# Reshaping a nanobody against a BrnT family toxin

The nanobody covers a largely hydrophobic patch of strands, loops and a short helix on a BrnT family toxin from a Candidatus Gottesmanbacteria bacterium. All structures and binding outcomes here are computed, not measured.

Target: MTLKPGIVSFDWDEGNLDKSRRKHGVTPEEAESVFSDEEGFVLPDERHSDQEERQVLFGKSDRQRHLFVVFTIRDSTVRIISARGMHRKEIVKYETIKKDTDV

Starting nanobody: QVQLVESGGGLVQAGGSLRLSCTASGYAFRRQVMAWYRQAPGKERELVAAIFPAGITIYADSVKGRFTISRDNTKNTVSLQMDSLKPEDTAVYYCNAVIWGRRGVKVENFWGQGTQVTVSS

This is the structural model for those sequences.
């Protein structure tokens, strides 16, 4: 869906709509909710930098899950490529950075 | 209801800088996607920059590297720092707030009255 004036949106189509639910049990709605985590943070996705600029959002969903969300910006919209639960080391990193920003 | 009040527009020489500010009053600023749009005479309104509550930013290609959007949730303020201004940046700049719904469906969309930015050569 192309961004309309006055709207920032998520780009969903057949290629990404059901992917994370099938693979990781993360619905599109839960993945989107991570973008509202004020304590979330973003790092580059080093694995795919040669085709399109991908980023990883580390954050908590509206169901209180720690999620690792791969996304890109296309045509002024957010395209979620995949979303999964964080691994244990990633959760530790998230909670450590959260403590440092609370100072 | 959400009210958006812009400030910081004006006349500036090419190469100069301006900082636009938009203060939101009312409901739930922290959950809103905040954005700046602009409209030059004879052109459609276009997105300049947007910022999510999580801090993810979106920029139009024409302003990347020159403009910086930021938000201050304690003051309910979104700002646009505009550096290296060009005459083609001349436009009315509008603050926008979107309450984000599930599956990318927005719930409500709010606009400020606009502030004029004029960049002279």

Numbering is sequential along each chain, without an antibody scheme. Each mutant is compared with the working design, the best so far.

## Mutant 1

Q: Is the p.Phe52Thr, p.Arg103Lys mutant a tighter or looser binder?

A: Much looser, by prediction, with no reliable pose. The binder's CDR2 Phe52 rests against target Val8, Phe10, Phe35 and Val78, a hydrophobic cluster that small, polar threonine probably cannot fill. The CDR3 swap keeps its charge.

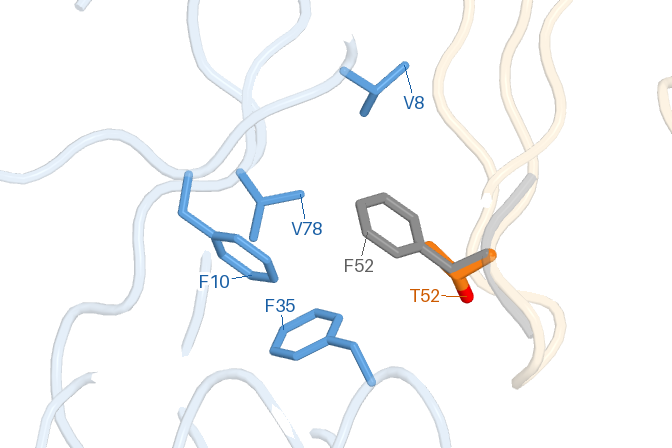
p.Phe52Thr overlaid on the earlier pose, old side chain gray and new orange, with target Val8, Phe10, Phe35 and Val78 blue. Here and below, any dashes link polar atoms that lie close in one sampled model; the description keeps to bonds found in a majority of the models.

## Mutant 2

Q: Does binding get worse or better with p.Pro53Lys, p.Ile56Tyr and p.Lys106Tyr?

A: Far worse, the prediction says, and placement is uncertain. In CDR2, Pro53 meets target Ser36, while Ile56 nestles among target Phe35, Val42, Leu57 and Phe71. Tyrosine may crowd that space.

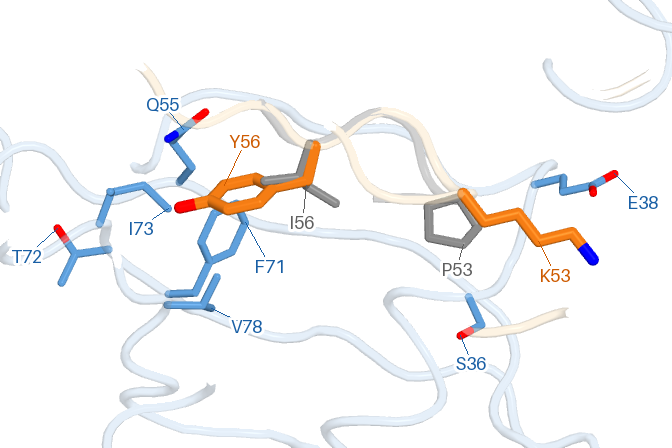
p.Ile56Tyr and p.Pro53Lys overlaid on the earlier pose, near target Ser36, Phe71 and Ile73.

## Mutant 3

Q: Could p.Phe52Ile with p.Pro53Met tighten the hold?

A: No, a much looser hold is expected, without a dependable pose. Both replacements are hydrophobic, so the flat ring or proline's rigidity may matter beyond greasiness.

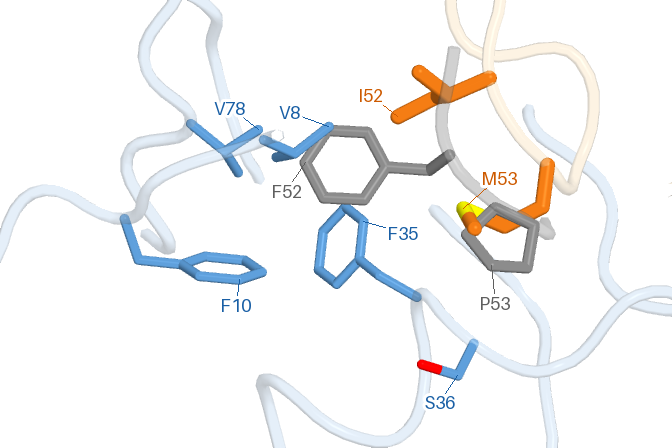
p.Phe52Ile and p.Pro53Met with target Val8, Phe10, Phe35 and Ser36.

## Mutant 4

Q: Do p.Phe52Tyr, p.Gly101Tyr and p.Arg103Glu make a tighter or looser binder?

A: Looser, as modelled, with placement unresolved. Tyrosine brings a hydroxyl to the hydrophobic cluster. Binder Arg103 grazes target Glu29 and Glu32, which could repel a glutamate.

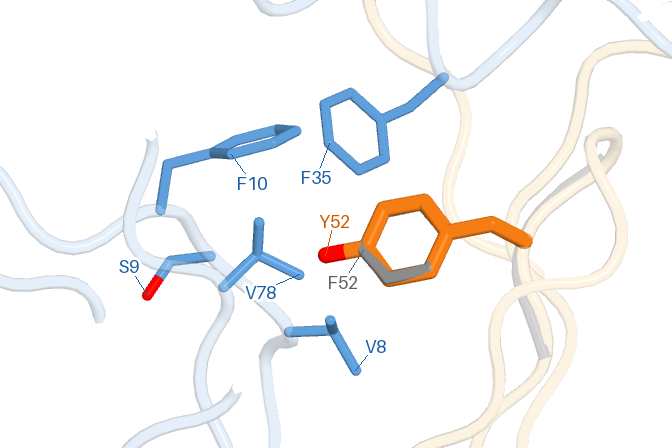
p.Phe52Tyr with target Val8, Phe10, Phe35 and Val78.

## Mutant 5

Q: Is binding worse or better with p.Ala50Trp and p.Gly101Arg?

A: Far worse in the prediction, and no trustworthy pose emerges. Binder Ala50 and Gly101 only brush target Val8 and Glu32, respectively, but may lack room for large replacements.

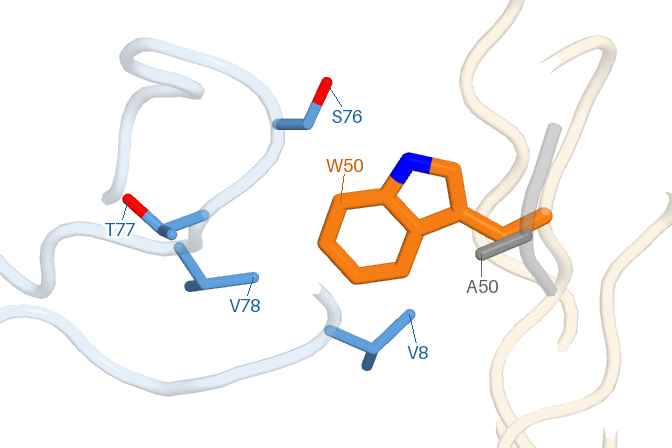
p.Ala50Trp with target Val8, Ser76 and Val78.

## Mutant 6

Q: Could p.Phe52His and p.Asn109Tyr strengthen the grip?

A: No, the computed grip is much weaker and the pose doubtful. Histidine's smaller, polar ring probably suits the cluster poorly, and tyrosine could disturb CDR3 where Asn109 meets target Gly6.

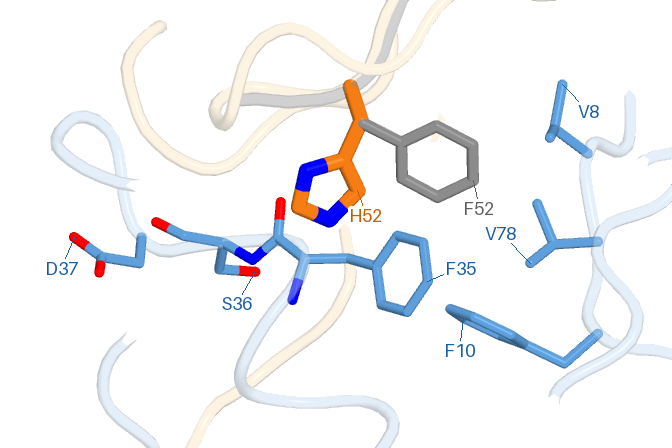
p.Phe52His overlaid on the earlier pose, near target Val8, Phe10 and Phe35.

## Mutant 7

Q: Is the p.Phe52Leu, p.Trp100Tyr mutant tighter or looser?

A: Much looser, by prediction, with no settled pose. CDR3's Trp100 lies along target Val8, Ser9 and Phe10. Shrinking it and Phe52 together may leave that stretch poorly covered.

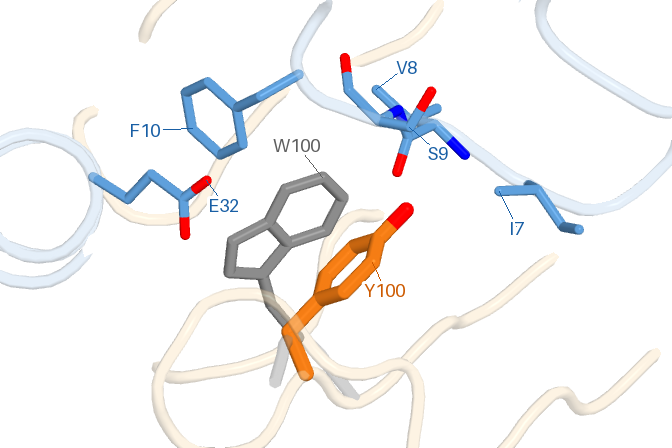
p.Trp100Tyr overlaid on the earlier pose, beside target Val8, Ser9 and Phe10.

## Mutant 8

Q: Do p.Ala50Gly, p.Pro53Ser and p.Gly101Leu worsen or improve binding?

A: Predicted binding is far worse, and the placement unreliable. Glycine and serine could make CDR2 floppier beside target Val8 and Ser36, while leucine might crowd CDR3.

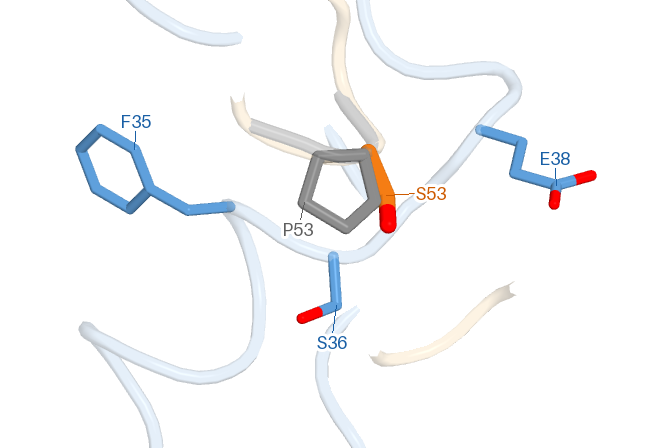
p.Pro53Ser with target Phe35, Ser36 and Glu38.

## Mutant 9

Q: Could p.Arg30Asp with p.Phe52Trp give a tighter hold?

A: No, a looser hold is predicted. Tryptophan keeps Phe52's partners, but CDR1's salt bridge to target Glu38 becomes a meeting of negative charges, a plausible cause. Framework Tyr37 also loses its hydrogen bond to target Ile7's backbone.

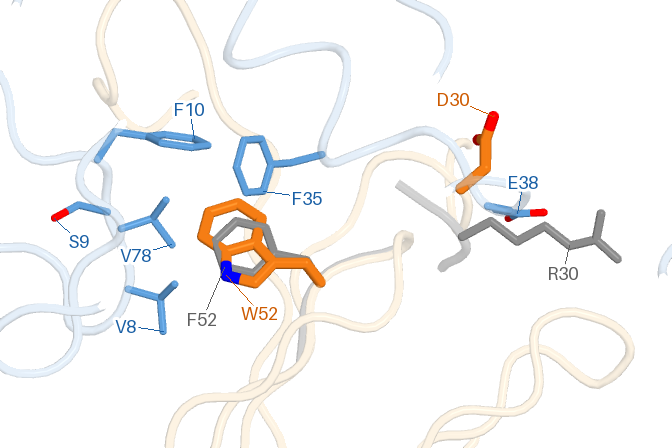
p.Phe52Trp and p.Arg30Asp with target Phe10, Phe35 and Glu38.

## Mutant 10

Q: Do p.Asn96Leu and p.Arg103Tyr make a tighter or looser binder?

A: Looser, as computed, with an uncertain pose. Binder Asn96 skims target Gly6, and Arg103 skims target Trp12, Leu17, Glu29 and Glu32. Such faint contacts don't explain the drop.

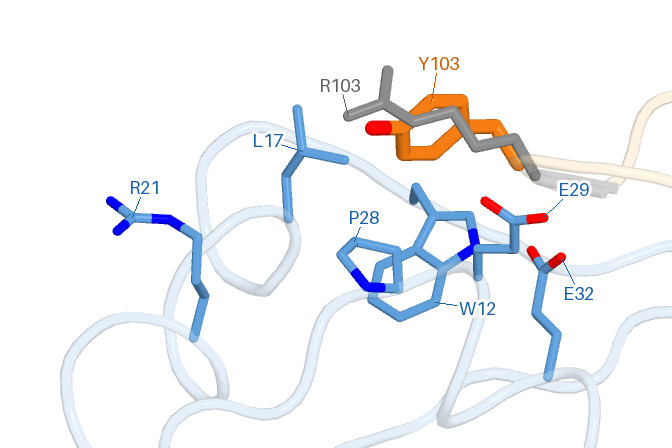
p.Arg103Tyr with target Trp12, Leu17, Glu29 and Glu32.

## Mutant 11

Q: Is binding worse or better with p.Val33Leu, p.Phe52Leu and p.Pro53Val?

A: Far worse, as modelled, without a credible pose. CDR1's Val33 shares target Val8 with Phe52, and enlarging it apparently cannot offset losing the ring and the proline.

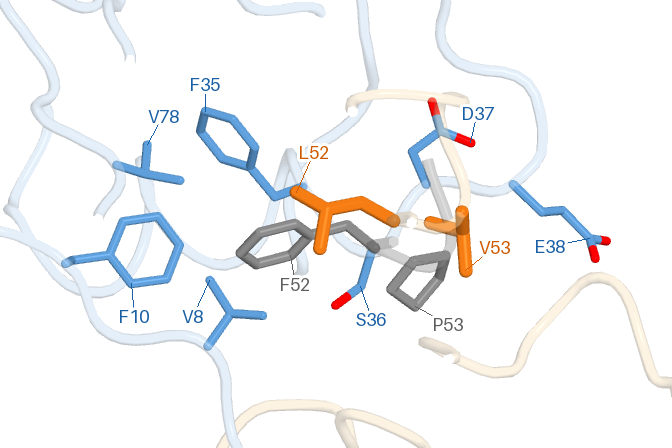
p.Phe52Leu and p.Pro53Val with target Val8, Phe35 and Ser36.

## Mutant 12

Q: Could p.Val98Phe and p.Lys106Arg tighten the hold?

A: Yes, a tighter hold is predicted. In CDR3, Val98 only grazes target Gly6 and Ile7, whereas Phe98 presses against target Val8. Arg106 brushes target Ile7 and Val8, where lysine had no steady contact. Added hydrophobic burial may outweigh binder Tyr37's lost hydrogen bonds to the Gly6 and Ile7 backbone. Both mutations join the working design.

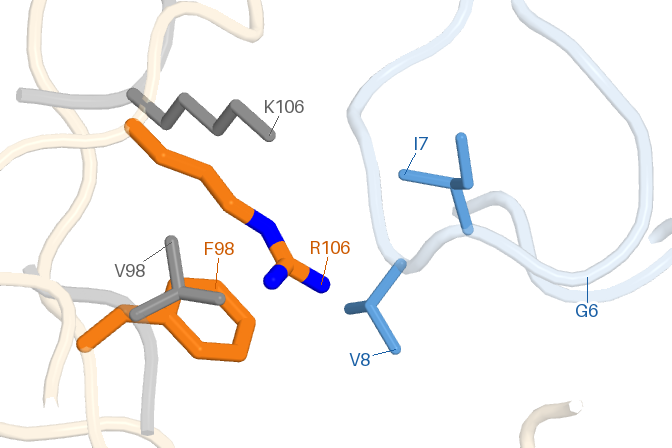
p.Lys106Arg and p.Val98Phe with target Gly6, Ile7 and Val8.

## Mutant 13

Q: Is the p.Arg30Leu, p.Gly104Asn, p.Arg106Asn mutant tighter or looser?

A: Much looser, by prediction. Leucine cannot form the salt bridge to target Glu38, and neither asparagine finds a steady partner. Binder Trp100 trades target Val8 and Ser9 for Glu32, suggesting that CDR3 slips.

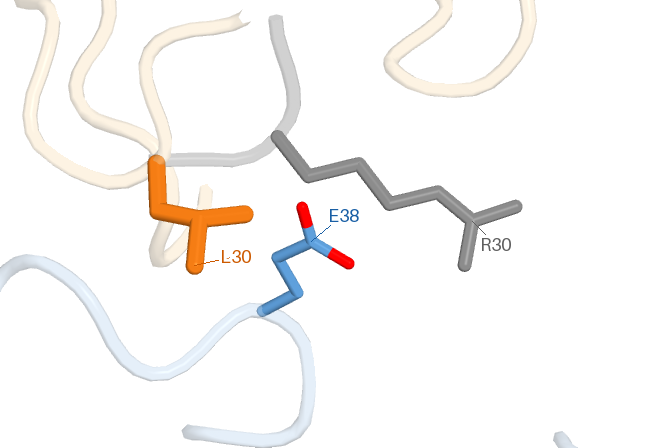
p.Arg30Leu with target Glu38.

## Mutant 14

Q: Does binding get worse or better with p.Ile56Val and p.Trp100Phe?

A: Better, the prediction says. Binder Val56 keeps target Phe35 and Phe71 but releases Val42 and Leu57, and binder Ala54 picks up Leu57. Phe100 retains tryptophan's partners. The smaller pair may seat more snugly, and both enter the working design.

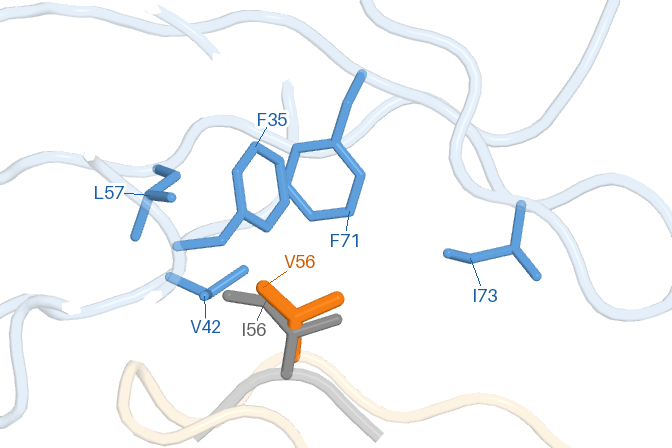
p.Ile56Val with target Phe35, Val42, Leu57 and Phe71.

## Mutant 15

Q: Could p.Phe52Leu with p.Arg106Phe strengthen the grip?

A: No, a much weaker grip is expected. Leucine reaches only Phe35 of the target's cluster. Phe106 meets target Pro5 but loses the hydrogen bond that Arg106 now makes to target Val8's backbone. Either loss could contribute.

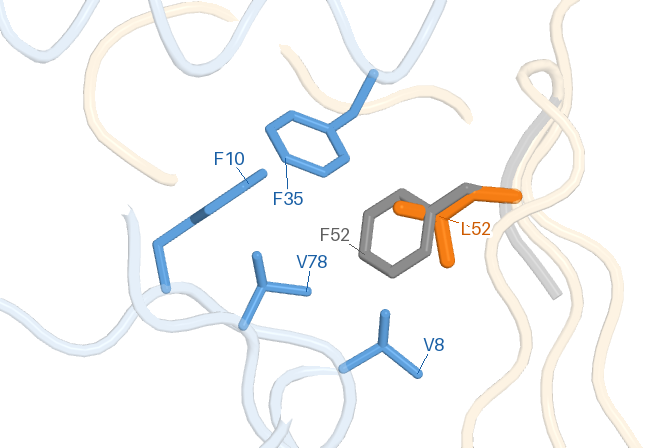
p.Phe52Leu with target Val8, Phe10, Phe35 and Val78.

## Mutant 16

Q: Do p.Gly55Phe, p.Val56Phe and p.Thr57Ala make a tighter or looser binder?

A: Much looser, as computed. Binder Phe56 leaves target Phe35 for Val42 and Ile73, keeping Phe71, while Phe55 and Ala57 offer little contact. Binder Ala54 loses its backbone hydrogen bond to target Phe35, suggesting that the rings displace CDR2.

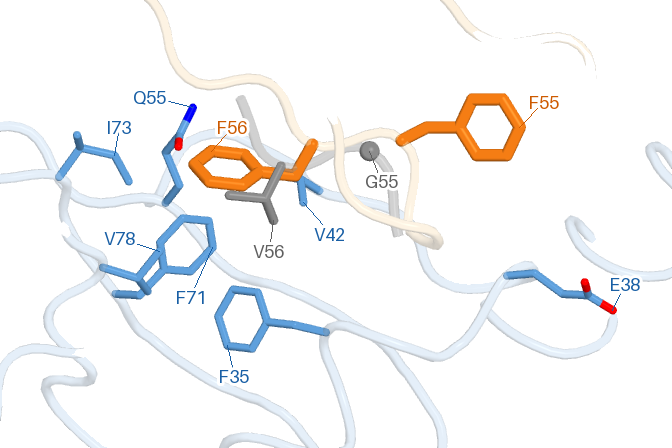
p.Val56Phe and p.Gly55Phe with target Phe35, Val42, Phe71 and Ile73.

## Mutant 17

Q: Is binding worse or better with p.Ala28Gly, p.Thr57Leu and p.Arg103Gly?

A: Better, by prediction, though the contacts don't explain why. Binder positions 28 and 103 have no steady partner before or after, and 57 still just grazes target Ile73. Binder Phe52 even loses target Phe10, and Arg106 its hydrogen bond. All three mutations are kept.

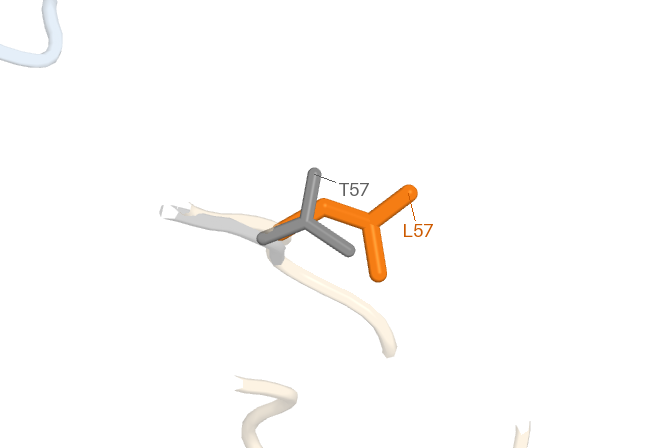
p.Thr57Leu, with no target residue near enough to draw.

## What this target wants

Mutant 17 is the best overall, with a confidently modelled interface and far better predicted binding than the start. It carries p.Ala28Gly, p.Ile56Val, p.Thr57Leu, p.Val98Phe, p.Trp100Phe, p.Arg103Gly and p.Lys106Arg.

Final nanobody: QVQLVESGGGLVQAGGSLRLSCTASGYGFRRQVMAWYRQAPGKERELVAAIFPAGVLIYADSVKGRFTISRDNTKNTVSLQMDSLKPEDTAVYYCNAFIFGRGGVRVENFWGQGTQVTVSS

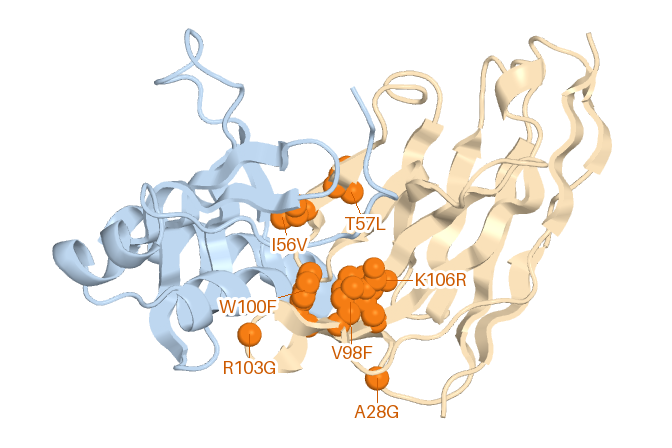
The final complex, target pale blue and binder pale orange, with changed side chains as orange spheres.

Mutations always come in groups here, so preferences at single positions are inferences. The predictions favor phenylalanine at binder position 52, against target Val8, Phe35 and Val78, with further rings at 98 and 100 covering the target's Val8 to Phe10 stretch. In CDR2 they favor Pro53, a compact hydrophobic residue at 56, and Ala54's backbone bond to target Phe35. They also favor arginine at 30, pairing with target Glu38, and at 106, beside target Ile7. Binder Leu47 and Ile58 complete the nonpolar cover around target Ser76.

The predictions argue against smaller or polar residues at binder position 52, bulky rings at 55 and 56, large replacements for Gly101, and giving up the positive charge at 30.